# Designing a nanobody against a DUF6881 domain-containing protein

The target is a DUF6881 domain-containing protein from Xanthomonadaceae: MKYVKVKWIHDFLDEPIELYSELDDQLWEKRKIEIYADGRRDFASKAQSSGSAKLSICQLPPSAEISLDPQFIVLPLSAKSFEELWSAAVGRVAK

The starting binder is a nanobody, numbered sequentially along its chain: DVQLQASGGGSVQAGGSLRLSCVASQNISGAFSWGWYRQVPGSQRERVALILLDKPYYAGSVEGRFTISRDNAKNSIYLQMNNLKPEDSAVYYCRATYRGLYWGQGTQVTVSS

In silico complex, binder last:
């Protein structure tokens, strides 16, 4: 599994400012977390989702290609950091 | 390497509709983002709508009135603009991120009151 964080630079409240992806070796998205400026978090997997979040039906391009667009900043992401964010997002909904 | 050709601009009265088209010179179905920006003279280009992978996003000023769509078989995206207002008057540009950052030539949209 690969993990990617993308910061999306914009001033809109209704669009995510951070996108977190868990990807297989062929860059298909297996889990996603969307974070908004107001702190709202949405998530998606094959089994569950919240809000408007959904798994991409397209492969992610390589990080180097995403970074060519200055509205996006690609940052490294560990599996541990992703799992902490995921558990917090999903666990919040469970109770 | 990728050339983007925007078309479909024109003059309409307020309340009217236009449909913009943007054709890519090659298959860019793997593009991370592909969308529309607009610019009024003397101002910076502002984002109107884009598709990030397969999900559309809209500027608040056009949400509910404009619809972006993608047809990968034709290497194209479209912007359906309904209930046009004079403040929508601008040069509209197509922009894509696919192994590089590419802009199309502008197409003029003029909305008279």
């Amino acid at each position: 599994m690969k993990y990617v964080k993308v910061k999306w630079i914009h001033d809109f409240l209704d669009e995510p400012i951070e996108l977190y992806s868990e990807l297989d070796d062929q860059l298909w998205e297996k889990r996603k977390i969307e974070i908004y400026a107001d702190g709202r978090r949405d998530f998606a997997s094959k089994a569950q989702s919240s809000g408007s979040a959904k798994l991409s039906i397209c492969q992610l391009p390589p990080s180097a290609e995403i970074s060519l667009d200055p509205q996006f900043i690609v940052l490294p992401l560990s599996a541990k950091s992703f799992e902490e964010l995921w558990s917090a997002a999903v666990g919040r909904v469970a109770k | 390497d990728v050339q983007l050709q925007a078309s479909g601009g024109g003059s309409v009265q307020a309340g009217g509709s236009l449909r913009l088209s943007c054709v890519a010179s090659q298959n860019i179905s793997g593009a991370f983002s592909w969308g529309w920006y607009r610019q009024v003279p003397g101002s910076q280009r502002e984002r109107v709508a884009l598709i990030l992978l397969d999900k559309p996003y809209y500027a608040g000023s056009v949400e509910g009135r404009f619809t972006i769509s993608r047809d990968n078989a034709k290497n194209s995206i479209y912007l359906q603009m309904n209930n046009l207002k004079p403040e929508d008057s601008a040069v509209y540009y197509c922009r894509a991120t696919y192994r590089g950052l590419y802009w199309g030539q502008g197409t003029q949209v003029t909305v008279s009151s």

All structures and binding effects described here are computed predictions, not experimental measurements.

## CDR2 and the target's Trp8, Ile57 and Leu60

The first mutant puts glutamate in place of the binder's Asp54, which lies against target Ile57 and hydrogen-bonds to its backbone. Predicted affinity decreases, so the starting design remains the incumbent, the best design so far. Glutamate touches target Ile57 and Cys58 but loses the hydrogen bond, perhaps because its longer chain misplaces the carboxylate. Binder Arg47 also loses its salt bridge to target Glu15.

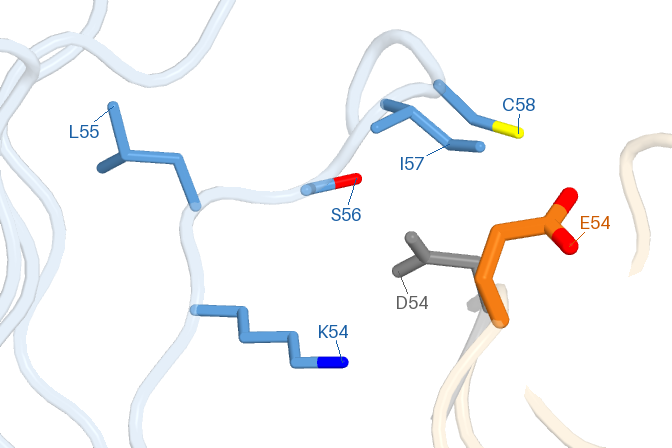
Glutamate (orange) in place of Asp54 (gray), with target residues Lys54 to Cys58 in blue. Throughout, dashed lines are the polar contacts of just the one model drawn; the text counts only contacts that most of the models share.

Next comes isoleucine in place of Leu53, which rests on target Leu60. This mutant is a poorer predicted binder. Isoleucine still reaches Leu60, so the contacts do not explain the loss, although branching nearer the backbone may fit less comfortably.

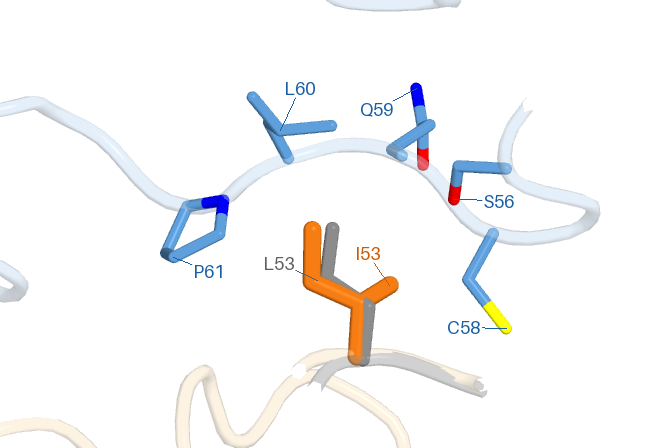
Isoleucine in place of Leu53, near target Ser56, Leu60 and Pro61.

Aspartate in place of Leu52 changes a side chain nestled against target Trp8 and Phe72. The modelled interface deteriorates sharply, and no reliable bound arrangement emerges. Burying a charge against aromatic rings probably costs it its water without supplying a polar partner.

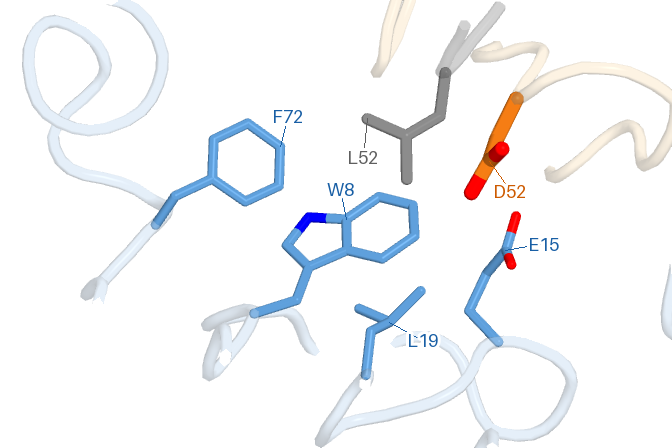
Aspartate in place of Leu52, with target Trp8, Leu19 and Phe72.

## The CDR loops around the target's Phe72, Glu65 and Ile57

In CDR1, phenylalanine goes in place of Ser33, which touches target Phe72. Predicted affinity is essentially unchanged, and serine stays. The ring contacts target Gln71 as well as Phe72, but binder Tyr37 loses its hydrogen bond to Gln71, so gain and loss may cancel.

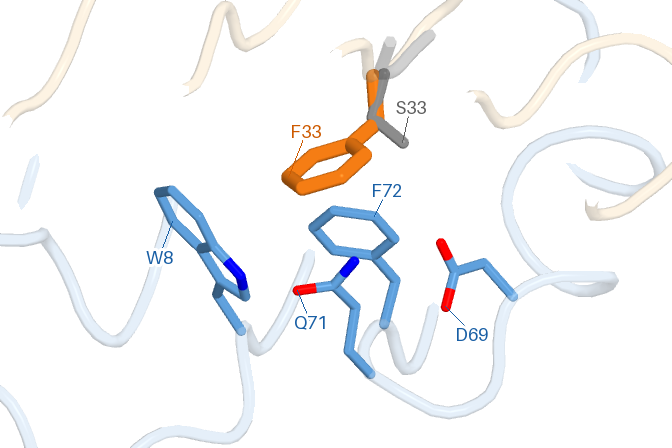
Phenylalanine in place of Ser33, beside target Gln71 and Phe72.

Leucine in place of Arg99 alters a CDR3 residue that leans on target Glu65 and hydrogen-bonds to it through its own backbone. The substitution is predicted to destabilize the complex. The backbone bond survives but the packing goes, and leucine presumably complements an acidic neighbour less well than arginine does.

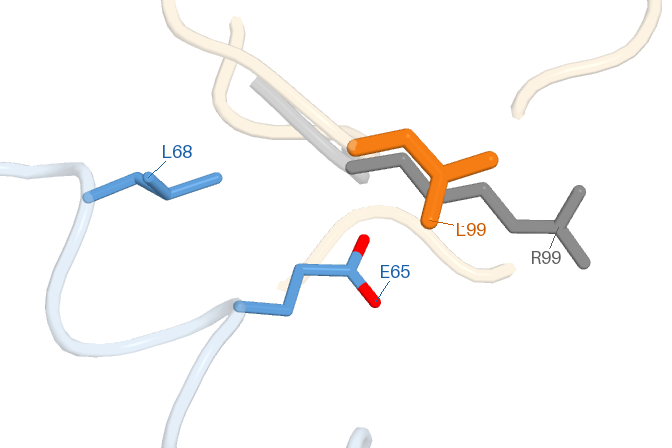
Leucine in place of Arg99, with target Glu65 and Leu68.

Threonine in place of Asp54 revisits the CDR2 hydrogen bond to the backbone of target Ile57. Predicted affinity decreases. Threonine touches Ile57 without making that bond, and new contacts elsewhere, including binder Tyr57 to target Glu34, do not compensate. Both the length and the charge of aspartate seem to matter.

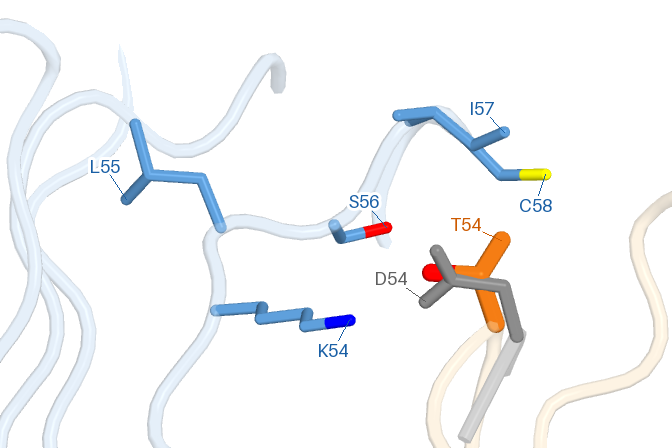
Threonine in place of Asp54, alongside target Lys54 to Cys58.

With proline in place of Leu50, the change falls on a CDR2 contact with target Trp8. The modelled interface holds about level, and leucine is retained. Proline still meets Trp8, which suggests some latitude in nonpolar shape here. Elsewhere, CDR2 gains hydrogen bonds to the target while binder Arg99 loses its own.

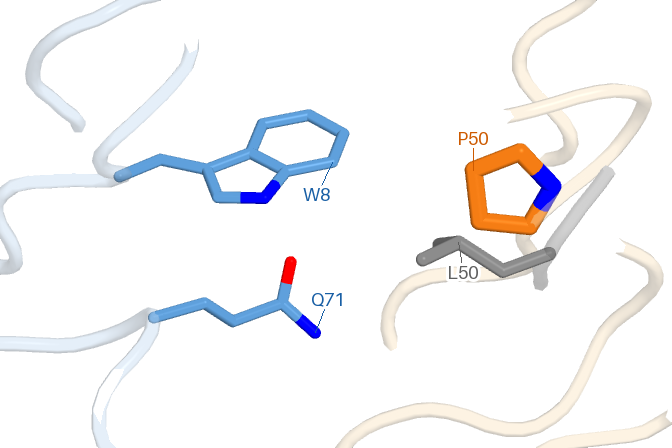
Proline in place of Leu50, near target Trp8 and Gln71.

Tyrosine in place of Phe32 adds a hydroxyl to the CDR1 ring that sits against target Pro61, Ile66 and Phe72. Predicted affinity increases, and this mutant becomes the incumbent. Tyrosine has the same partners, so the contacts leave the gain unexplained. Its ring does appear to preserve the fit to this hydrophobic patch.

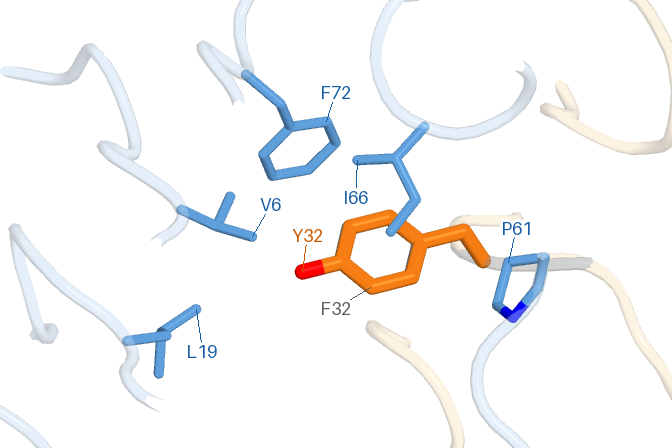
Tyrosine in place of Phe32, among target Pro61, Ile66 and Phe72.

The next mutant has arginine in place of Asp54, which in this incumbent simply rests against target Ile57. It is a much poorer predicted binder, even though arginine reaches both Ile57 and Cys58 of the target. Repulsion from the target's nearby Lys54 is a plausible cause, and all the substitutions tried here are consistent with a preference for a short acid.

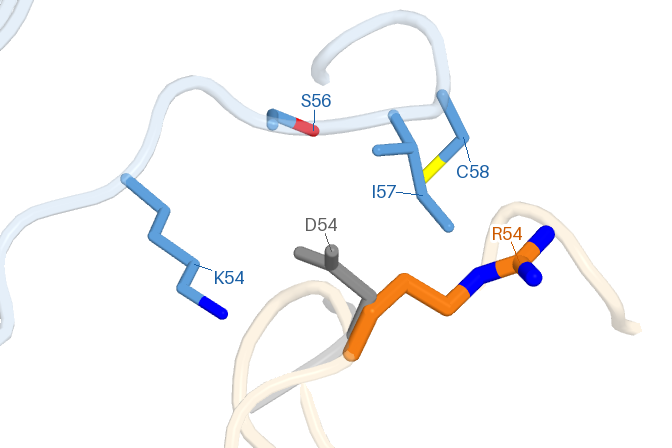
Arginine in place of binder Asp54, with target Lys54, Ile57 and Cys58.

## CDR3, CDR1 and the surface around the target's Ile66 and Asp69

Threonine in place of Arg95 replaces the CDR3 side chain that forms a salt bridge with target Asp69. The modelled interface deteriorates. Threonine makes no lasting contact with the target, and although binder Leu101 now touches Asp69, that probably cannot make up for the lost charge pair.

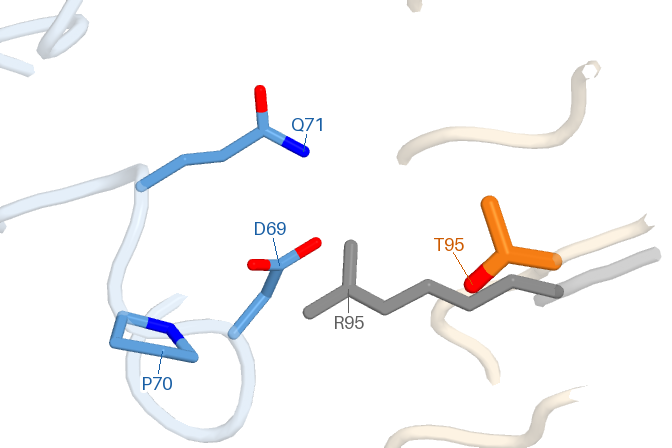
Threonine in place of Arg95, with target Asp69, Pro70 and Gln71.

Asparagine goes in place of Tyr98, which only grazes target Glu65. Predicted affinity stays about the same, and the incumbent stands. Asparagine finds no steady partner, and binder Arg99 loses its backbone hydrogen bond to Glu65 at little apparent cost. The tyrosine ring seems to contribute little.

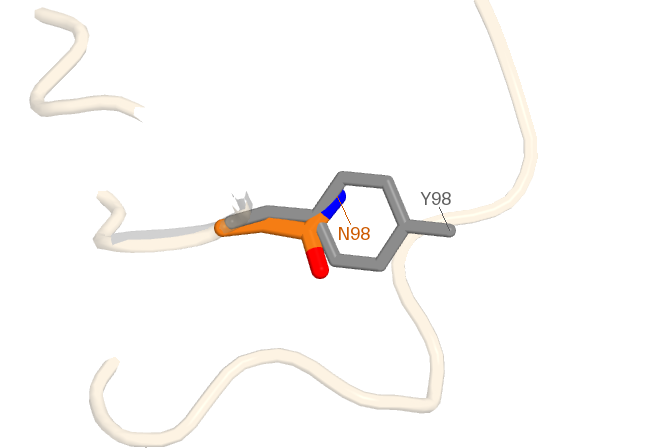
Asparagine in place of Tyr98, with no target residue close enough to draw.

Threonine in place of Ser29 adds a methyl group to a CDR1 residue in marginal contact with target Cys58. The mutant is a comparable predicted binder and is not adopted. Threonine remains just as peripheral, which likely explains the indifference, although binder Arg99 stops leaning on target Glu65.

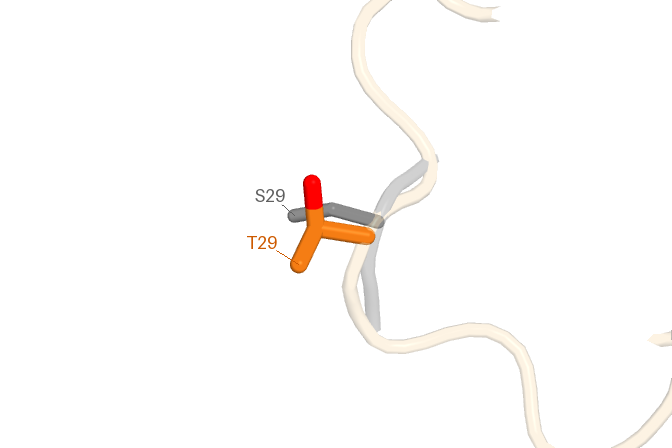
Threonine in place of Ser29, with no target residue near enough to show.

Valine in place of Gly100 introduces a side chain where CDR3 skims target Leu68. This is predicted to destabilize the complex. Valine does settle against Leu68, so added contact alone is no guarantee of improvement. The loop may need glycine's backbone freedom.

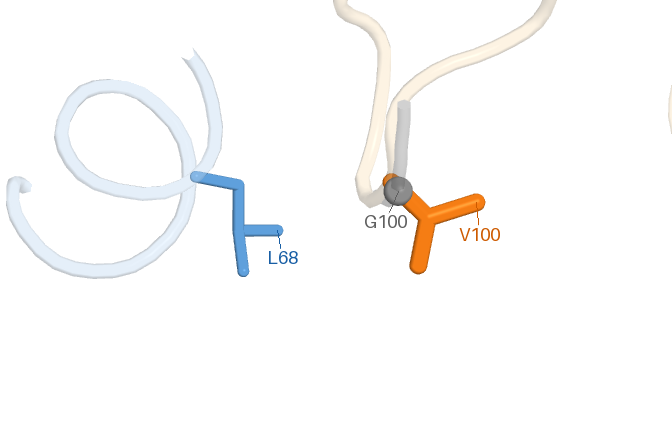
Valine in place of Gly100, next to target Leu68.

Arginine in place of Tyr32 exchanges the ring lying against target Pro61, Ile66 and Phe72 for a flexible, charged chain. Predicted affinity decreases steeply, and the binder can no longer be placed with confidence. Since phenylalanine and tyrosine are both accommodated, this patch probably favors an aromatic ring over a charge.

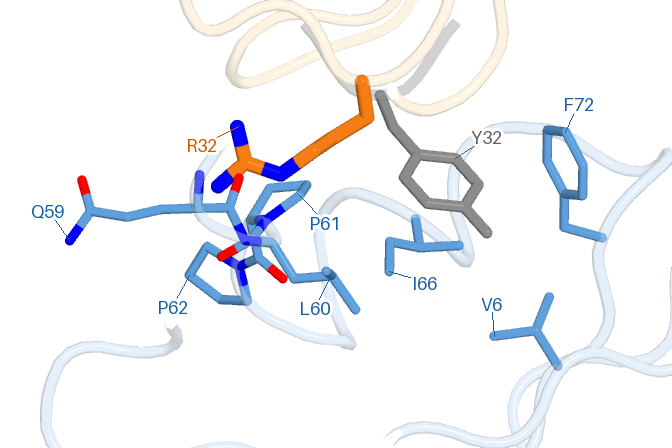
Arginine in place of Tyr32, laid onto the earlier design's pose beside target Pro61, Ile66 and Phe72.

Leucine in place of Thr97 changes a CDR3 residue that hydrogen-bonds to target Asp69. The modelled interface improves, and Leu97 joins Tyr32 in the incumbent. The hydrogen bond is gone, but leucine fits against target Ile66, Asp69 and Phe72, while binder Leu101 also meets Asp69. Covering more of the hydrophobic patch used by Tyr32 likely outweighs the polar loss.

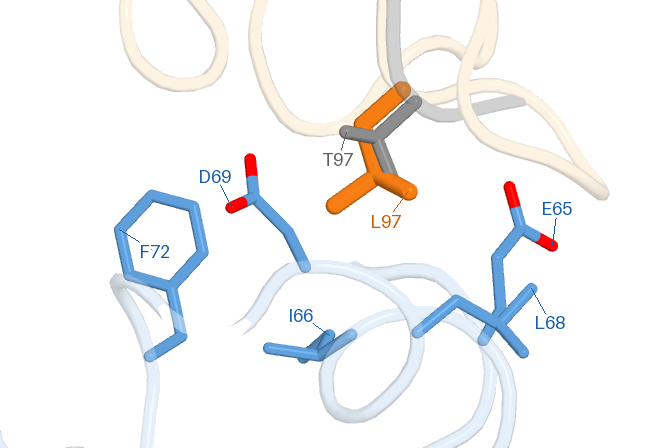
Leucine in place of Thr97, with target Ile66, Asp69 and Phe72.

## CDR2 and the rim of the interface

Isoleucine in place of Leu53 is now tried on this incumbent, where leucine touches target Ser56 and Leu60. Predicted affinity again decreases. Both contacts persist, so they offer no explanation, but the same result in a different background points to a preference for leucine's shape.

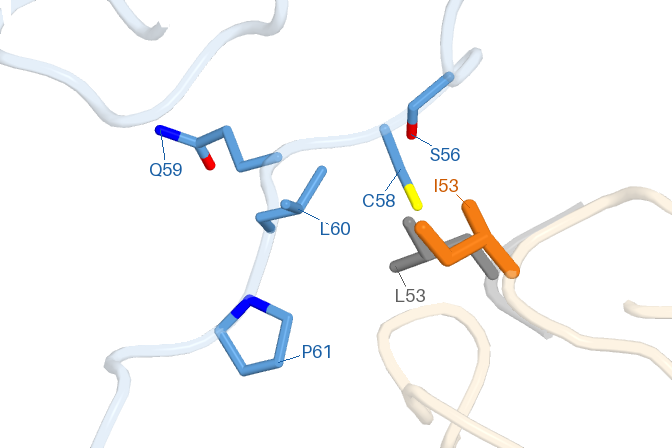
Isoleucine in place of Leu53, beside target Ser56, Cys58 and Leu60.

Phenylalanine in place of Leu53 brings an aromatic ring to the same contact with target Ser56 and Leu60. It is predicted to destabilize the complex severely. The ring keeps those partners and adds target Cys58 and Pro61, which may reflect crowding. Together with the isoleucine result, this suggests that being hydrophobic is not enough here.

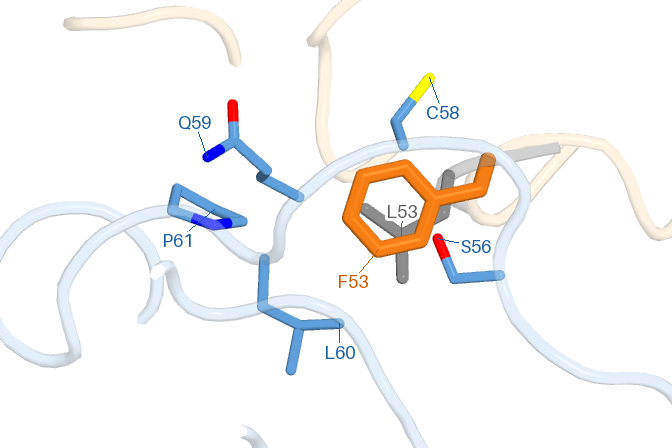
Phenylalanine in place of Leu53, with target Ser56, Cys58, Leu60 and Pro61.

Glycine in place of Tyr58 removes a side chain from a residue that brushes target Asp14 and Glu15. The mutant is a better predicted binder and becomes the incumbent. The glycine backbone hydrogen-bonds to Glu15, binder Tyr57 bonds to target Glu34, and binder Arg47 switches its salt bridge from target Glu15 to Asp11. Binder Glu63 also no longer sits near the like charge of target Asp14. The backbone bond appeared in some poorer mutants too, so the benefit more likely comes from the wider rearrangement.

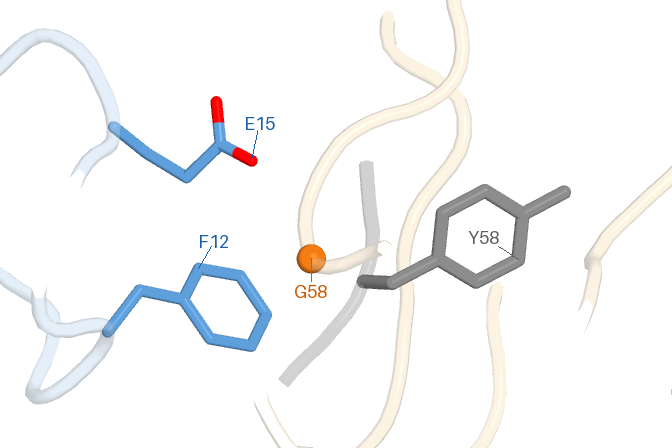
Glycine in place of Tyr58, near target Phe12 and Glu15.

Lysine in place of Tyr98 puts a positive charge where CDR3 lightly touches target Glu65. Predicted affinity hardly moves, and tyrosine stays. Lysine also only skims Glu65 and forms no salt bridge, while binder Leu53 and Leu97 lose contact with target Ser56 and Asp69, respectively. As with asparagine, the position seems too peripheral to matter much.

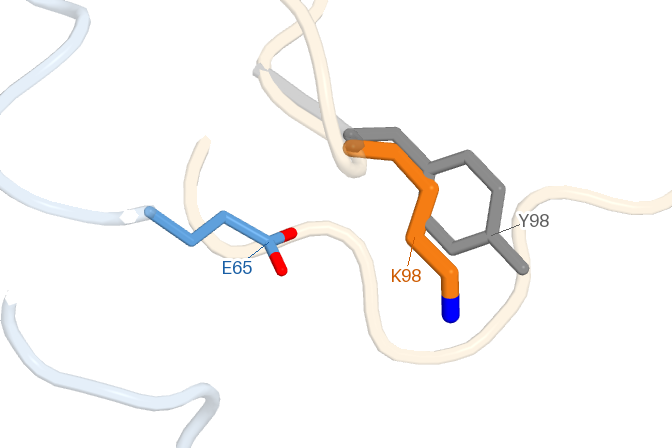
Lysine in place of Tyr98, with target Glu65.

## The interface as a whole

The best design overall carries tyrosine in place of Phe32, leucine in place of Thr97 and glycine in place of Tyr58: DVQLQASGGGSVQAGGSLRLSCVASQNISGAYSWGWYRQVPGSQRERVALILLDKPYGAGSVEGRFTISRDNAKNSIYLQMNNLKPEDSAVYYCRALYRGLYWGQGTQVTVSS

It is a far better predicted binder than the starting nanobody, and its interface is modelled with confidence.

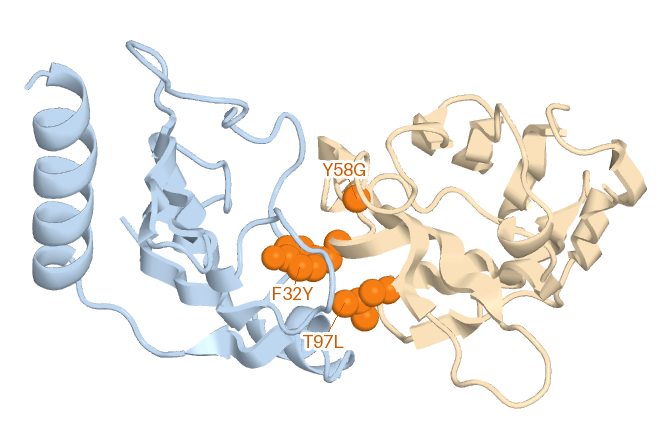
The final complex, with the target pale blue, the binder pale orange and side chains that differ from the start as orange spheres.

The predictions favor a binder that covers the target's hydrophobic surface with well-fitted side chains. That means an aromatic ring, preferably tyrosine, at binder position 32 and leucine at 97, both against target Ile66 and Phe72. It also means leucine at 52 against target Trp8 and Phe72, and leucine at 53 against target Leu60.

Around this core, they favor aspartate at binder position 54, which pairs with target Lys54 in the final model, and arginines at 95 and 99 facing target Asp69 and Glu65. Glycine is preferred at binder positions 58 and 100. Binder Tyr37, Arg47, Lys55 and Tyr57 supply further polar contacts but are untested, while positions 29, 33, 50 and 98 tolerate the substitutions tried without benefiting.

The changes most strongly disfavored are a charge at binder position 32 or 52, a bulky ring at 53 and a long positive side chain at 54. Extra contact appears to help only when shape and charge suit the site.